# Side-chain swaps in an antibody Fv against a DNA repair methyltransferase

The target was methylated-DNA--protein-cysteine methyltransferase from Actinomycetota.

Target sequence: MVGEFLSRRFRTNWGEGRITIRDGRLVGVELPPLDAETGAEDRRTAGHRVSSDDIWALETWVEALESYFRGERLSWSEDEVPLHDLGVGRFEEAVYSALVLVPAATTVSYGELAAMAGHPRAARAVGNAMASNPVPIVIPCHRVIRADGTLGRYGRDPAWKERLLQHERRFAGKSRSSA

Starting Fv, numbered sequentially along each chain: VH: EVQLQQSGPELVQPGASVKISCKTSGYSFTLQSIHWVKQSHGKSLEWIGGIYTGSGRASYKQSFKDKATLTVDKSSSTAYMELNSLTSEDSAVYYCATPSGKYWGQGTLVTVSA VL: DILLTQSPAILSVSPGERVSFSCRASQSVDSYLHWFQQRINGSPRLLIEYASRSASGIPSRFSGSGSGTDFTLTINSVESEDIADYYCQQLVNEIITFGSGTKLEIK

Folding the sequences together gives this model.
Amino acid sequence: MVGEFLSRRFRTNWGEGRITIRDGRLVGVELPPLDAETGAEDRRTAGHRVSSDDIWALETWVEALESYFRGERLSWSEDEVPLHDLGVGRFEEAVYSALVLVPAATTVSYGELAAMAGHPRAARAVGNAMASNPVPIVIPCHRVIRADGTLGRYGRDPAWKERLLQHERRFAGKSRSSA
Amino acid sequence: EVQLQQSGPELVQPGASVKISCKTSGYSFTLQSIHWVKQSHGKSLEWIGGIYTGSGRASYKQSFKDKATLTVDKSSSTAYMELNSLTSEDSAVYYCATPSGKYWGQGTLVTVSA
Amino acid sequence: DILLTQSPAILSVSPGERVSFSCRASQSVDSYLHWFQQRINGSPRLLIEYASRSASGIPSRFSGSGSGTDFTLTINSVESEDIADYYCQQLVNEIITFGSGTKLEIK
């Protein structure tokens, strides 16, 4: 029972995504459309038990992501992002730490992010870190673009990068930090 | 260095209300829940309820539903519990805590005396 | 409601002795049981989560075991700083309850 995960769908105007909690911590975010094969549903089936810790964490993160899609929050601060809980390497931690500082409705290039992370020649490795990001939106890989201003690819559905950037631009004046 | 700092002791008369604060630091306030626990003198711990700090939605143990009101102020990273219509049965130490009881406030003594 | 019964109410032991605390649930809580220490005038401190997993920073002399309805907290070699009350807590689904507590005294 220890280490078991709990997942729940969250709603967007473009379909349902899914979050995954393990031991009270966010460990996964999936954008629509969800794979039917891996449909790990809410684990509250008849006779199946979950901890109060996981229930409270699950509802917290579902609300946080639905709030993003309502435009009520567009970014998470560095101390809100569970980098150490993701089991990623030191390079990925450095890249993700730098990336969470990029404001909503703005972008950086792969090369710029590599430099910000302390690895100025590692733009291709940054691209790999973006592709393997377990918690998109919370770690905002959609804000990383090519140096020529083109969006590049994004996960399974390339439309999502443009969609997330447009969403953030629509609401940035309402929730964007002036700092 | 996560810290939950509670407001100081309260000495109040029966029938009054009291509002206890729980200010967090060193930990993100908006992505957690805050739980409240009562401990009467010489007795065990009793869960009162919890509040989602992002949405402000609260959930209560049935026996406390008409006694306690939980709120949050996100701008100050502070959770509050208000206890109403106080009686001697409400005299206790009240704690705030994070999920799993990983971090606890120092406790707030409420004494209800005639 | 799930009732947690802790026994005995008071344990008196000498320094260096092994001591065990018992917590019995009125119905199965699987492994969703935590143990807390509370020293006099102190706040509760998480010792063991999910029946057997030590919390961060907890001395190795503390261990937990059990599942279902019967749970045990063990201190392999009691030290004077272990004088405290000990509580079990169940967290199945939405309901959180605490046991009645066991006071540890050192002779």

All structures and all effects on binding were computed, not measured.

## 1. Heavy S100R

Heavy S100, in CDR-H3, hydrogen-bonded to target D53. With the starting design as the baseline, S100R raised predicted affinity. The arginine lay against target R25 and D53 and hydrogen-bonded to the backbone of target G24. Its longer reach probably outweighed the like charge of R25. This candidate became the current lead.

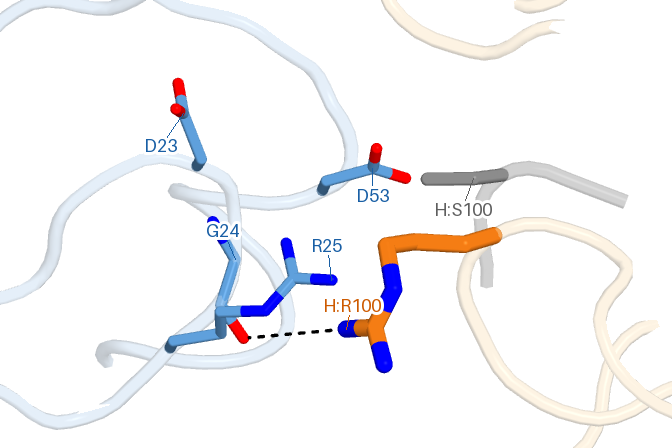
Heavy S100R near target G24, R25 and D53, with the old side chain gray, the new one orange and target residues blue. These views use one predicted model apiece and draw its polar contacts as dashes; the description keeps to bonds found in a majority of the models.

## 2. Light D30I

Light D30, in CDR-L1, only grazed target H48 and R49. Carrying D30I, the Fv was predicted to bind like the current lead. Isoleucine packed against target R49 while light Y32 stopped doing so, perhaps an even trade. The swap was dropped.

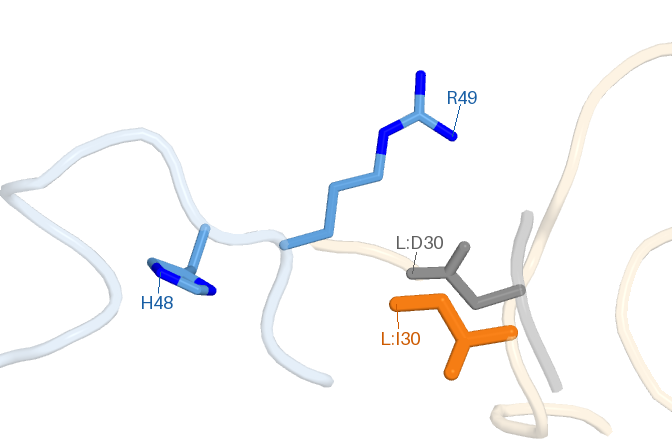
Light D30I beside target H48 and R49.

## 3. Heavy L31N

Heavy L31, in CDR-H1, rested against target W61, R73, W76 and E80. The computed verdict on L31N was a gain, and the swap was kept. Asparagine touched target A64, and light D30 gained a salt bridge to target R49. A polar residue may have suited this partly charged patch, though the contacts offered no clear explanation.

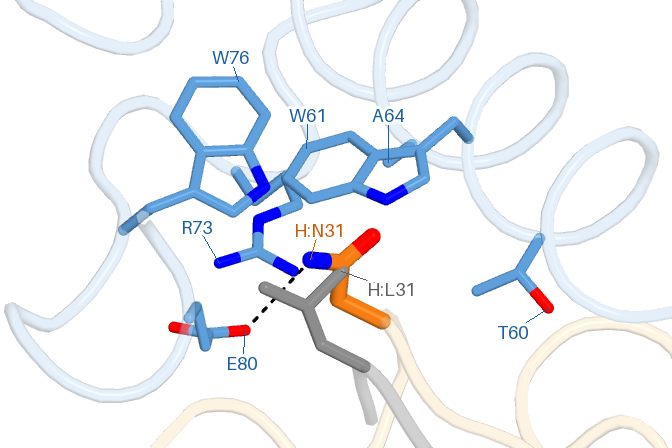
Heavy L31N among target W61, A64, R73, W76 and E80.

## 4. Heavy Q32K / light L91F

Heavy Q32, in CDR-H1, brushed target T60. Light L91, in CDR-L3, packed against target S51 and D53 and shared a backbone hydrogen bond with target S52. Built from the current lead, the Q32K/L91F candidate was predicted to be much the weaker binder and was discarded.

Phenylalanine kept leucine's contacts, and lysine made only glancing ones. However, heavy R100 lost target G24 and R25, and light E49 lost its salt bridge to R25. The pair may have disturbed that neighboring patch, but neither swap could be blamed alone.

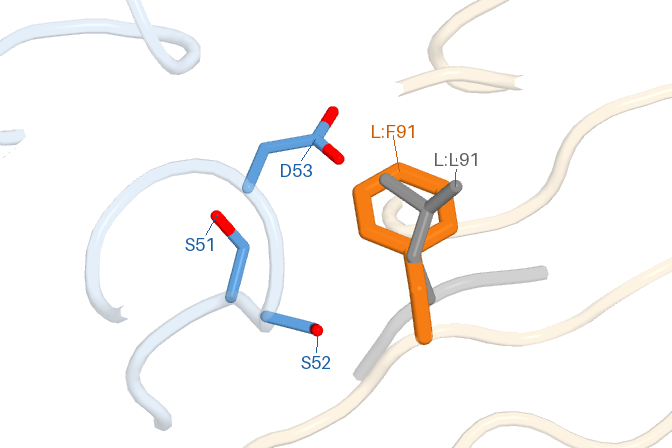
Light L91F beside target S51, S52 and D53.

## 5. Light S31R/I96P

Light S31, in CDR-L1, scarcely reached target V2, while light I96, in CDR-L3, rested on target S52. Relative to the current lead, S31R/I96P raised predicted affinity, and both swaps were carried forward.

Arginine formed salt bridges with target E4 and D23, whereas proline only skimmed S52. Light D30 lost its bridge to target R49, and light Y32 its packing on target V50. The new charge pairs were a plausible source of the gain, although the swaps were never separated.

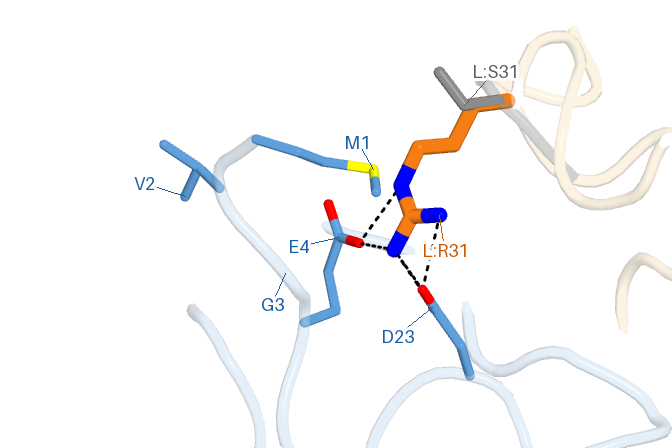
Light S31R near target V2, E4 and D23.

## 6. Light R53F

Light R53, in CDR-L2, formed salt bridges with target D23 and D85, close to target R25. With R53F, the Fv was expected to bind worse than the current lead, which stayed. Phenylalanine found no lasting contact, and light R31 lost target E4. An uncharged ring apparently could not replace arginine between these acids.

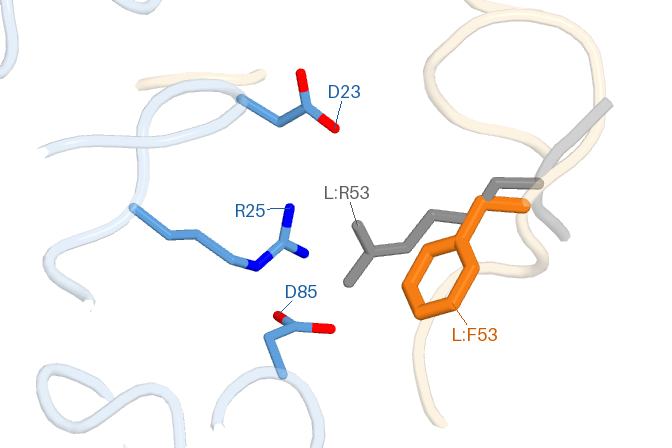
Light R53F near target D23, R25 and D85.

## 7. Heavy Q32K / light L91F

This pair recurred on the newer lead, where heavy Q32 still brushed target T60 and light L91 contacted target S52 and D53. The predicted verdict was a loss, and the pair was again dropped. Lysine now bridged to target E80 but sat near the like charge of target R73, while phenylalanine added packing on target S51. Heavy Y52 lost its hydrogen bond to target E59, and light R31 its bridge to target E4. Added bulk or charge may have unsettled the wider fit.

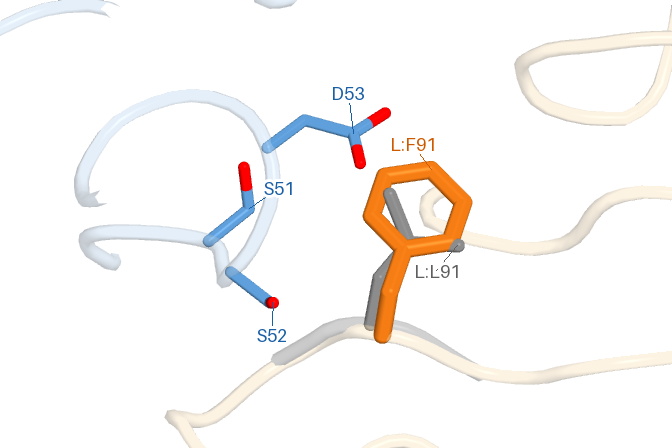
Light L91F with target S51, S52 and D53.

## 8. Heavy N31D / light Y32L

In the current lead, heavy N31 now packed against target W61, R73 and W76 and hydrogen-bonded to W76. Light Y32, in CDR-L1, lay against target R49 and S51 and hydrogen-bonded to the R49 backbone. The N31D/Y32L candidate was modelled as neither stronger nor weaker and was not kept.

Aspartate bridged to target R73 but approached the like charge of target E80. Leucine preserved tyrosine's packing without its hydrogen bond, and heavy S28 and Y52 lost hydrogen bonds too. The new salt bridge may have offset these costs.

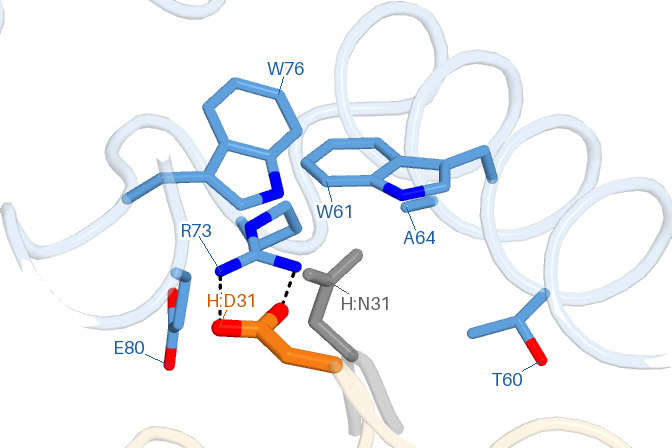
Heavy N31D among target W61, R73, W76 and E80.

## 9. Light N93D

Light N93, in CDR-L3, bonded backbone to backbone with target V50 and S52. N93D left predicted affinity level with the current lead and was not adopted. Those bonds survived, as suited contacts made by the main chain. Aspartate added a salt bridge to target R49, and heavy K102 and Y103 engaged target D79. Why these additions brought no gain was unclear.

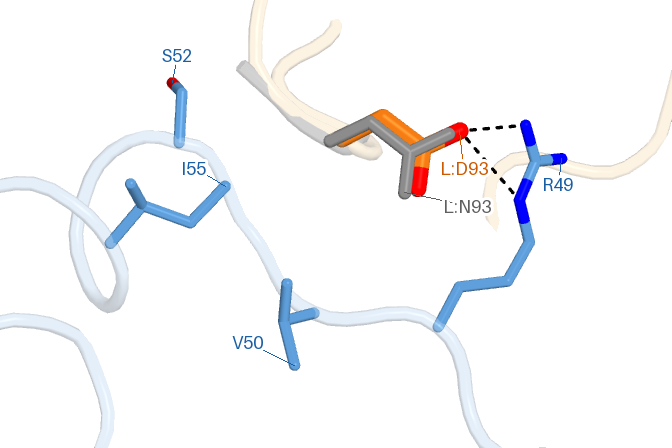
Light N93D beside target R49, V50 and S52.

## 10. Light D30S

Light D30 again sat at the fringe of target H48 and R49. Carrying D30S, the Fv was predicted to bind like the current lead, which remained. Serine grazed target E4, and light R31 lost its bridge to that residue. Neither that bridge nor the light D30 side chain therefore seemed essential.

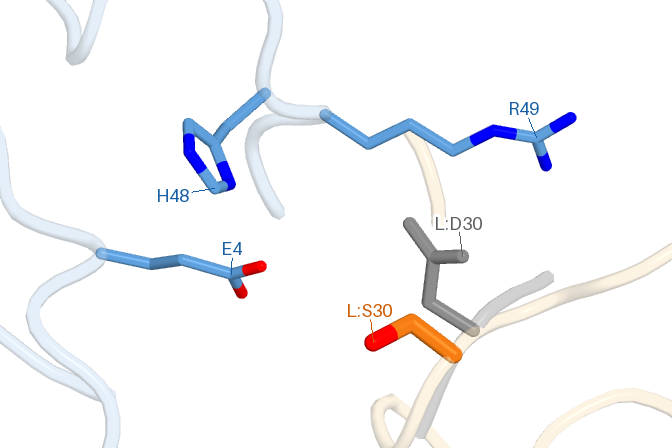
Light D30S near target E4, H48 and R49.

## 11. Heavy R57H/R100Q

Heavy R57, in CDR-H2, bridged to target E59, while heavy R100 contacted target G24, R25 and D53. The computed verdict on R57H/R100Q was a large loss, and it was discarded. The candidate could not be placed reliably on the target, so its contacts were unknown. Removing both arginines from a largely acidic surface was a possible cause.

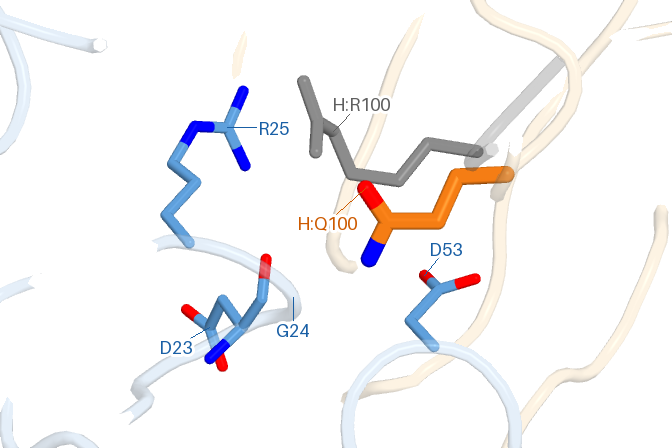
Heavy R100Q, with the variant laid onto the earlier design's pose, near target G24, R25 and D53.

## 12. Light Y50F/N93S

Light Y50, in CDR-L2, packed against target D23 and hydrogen-bonded to its backbone and to target D53. Light N93 held the backbone of target V50 and S52. The Y50F/N93S candidate was predicted to be far weaker than the current lead and was dropped.

Phenylalanine, lacking the hydroxyl, kept only the packing, and serine lost the backbone bonds. Target E4 lost light R31 and lay near the like charge of light D30. The missing hydrogen bonds at either swapped site could have driven the decline.

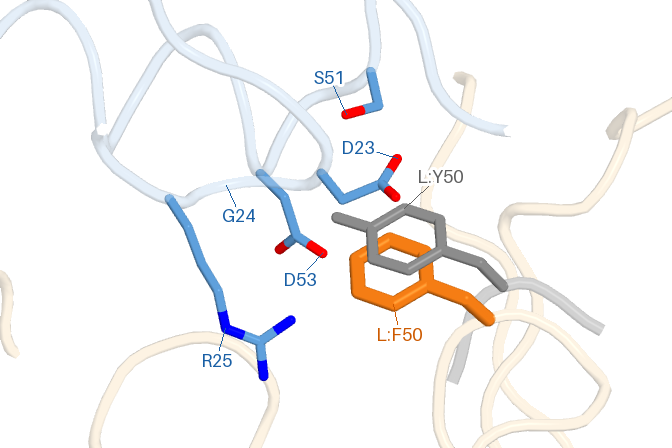
Light Y50F near target D23 and D53.

## 13. Heavy S33R

Heavy S33, in CDR-H1, sat against target W56. Compared with the current lead, S33R lowered predicted affinity and was not kept. Arginine still touched W56, and light P96 joined it, but heavy W47 and S59 lost their packing there. The long side chain probably crowded the pocket around this tryptophan.

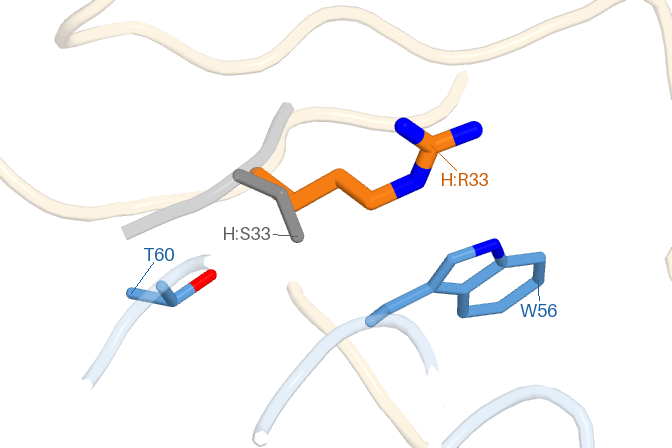
Heavy S33R beside target W56 and T60.

## 14. Light R53W

Light R53 paired with target D23 and D85. Bearing R53W, the Fv was expected to bind worse than the current lead, which stayed. Tryptophan touched target M1 instead, and several polar contacts elsewhere disappeared. As with phenylalanine, losing arginine's salt bridges was the likely cost.

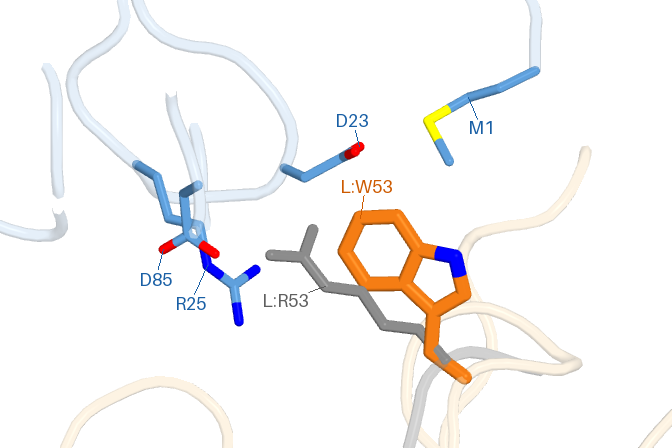
Light R53W near target M1, D23, R25 and D85.

## 15. Light Y50D

Light Y50 linked target D23 and D53. The predicted verdict on Y50D was a large loss, and it was discarded. Aspartate lost tyrosine's contacts and placed a negative charge near target D23. Heavy-chain contacts rearranged, with new salt bridges but lost hydrogen bonds. Repulsion probably compounded the removal of the ring and hydroxyl.

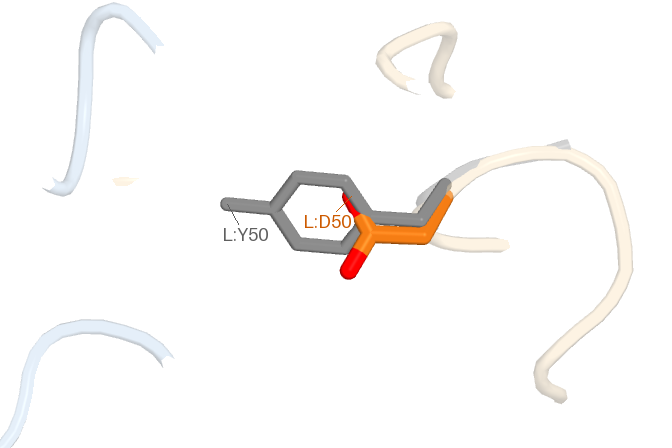
Light Y50D, with the old binder laid onto the new pose and no target residue close enough to draw.

## 16. Light Y50V/V92L

Light Y50 hydrogen-bonded to target D23 and D53, and light V92, in CDR-L3, touched target R49. Built from the current lead, Y50V/V92L was modelled as the weaker binder and was not kept. Valine still packed against D23 and leucine against R49, but tyrosine's hydrogen bonds were gone. Their absence fitted every decline involving light Y50, though V92L may also have contributed.

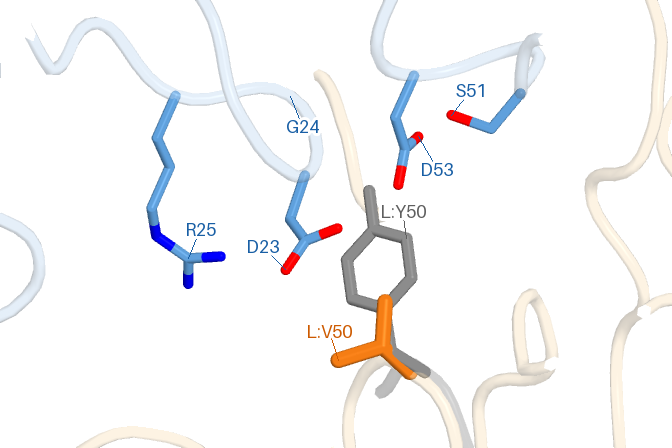
Light Y50V near target D23 and D53.

## What the predictions favored

The best design was candidate 5, carrying heavy L31N/S100R and light S31R/I96P. It was predicted to bind far better than the start, with moderate confidence in the modelled interface.

Final sequences: VH: EVQLQQSGPELVQPGASVKISCKTSGYSFTNQSIHWVKQSHGKSLEWIGGIYTGSGRASYKQSFKDKATLTVDKSSSTAYMELNSLTSEDSAVYYCATPRGKYWGQGTLVTVSA VL: DILLTQSPAILSVSPGERVSFSCRASQSVDRYLHWFQQRINGSPRLLIEYASRSASGIPSRFSGSGSGTDFTLTINSVESEDIADYYCQQLVNEIPTFGSGTKLEIK

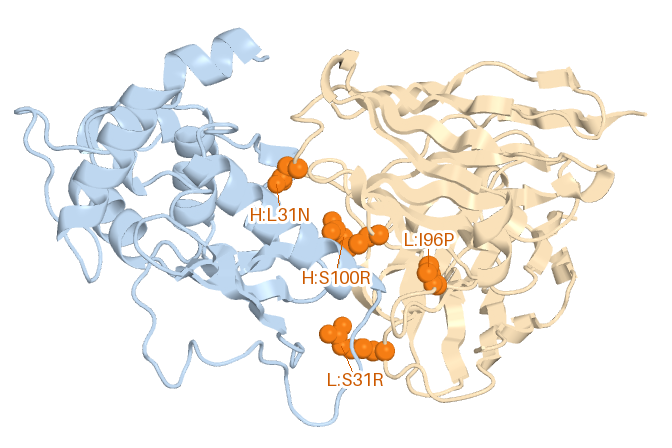
The final complex, with the target pale blue, the binder pale orange and side chains that differ from the start as orange spheres.

The predictions favored arginines around the target's acidic E4, D23, D53 and D85: at heavy 100, at light 53 and, on evidence from a paired swap, at light 31. They also favored tyrosine at light 50, apparently for its hydrogen bonds, and asparagine over leucine at heavy 31. Heavy S33, H35, W47, Y52 and S59 enclosed target W56, heavy R57 paired with target E59, and light L91 and N93 held the target backbone at V50 and S52. Light 30 tolerated both isoleucine and serine, and light 93 accepted aspartate.

The models argued against aromatic residues at light 53, an acid at light 50 and a bulky arginine at heavy 33. They also disfavored heavy Q32K / light L91F, heavy R57H/R100Q and both pairs that replaced light Y50.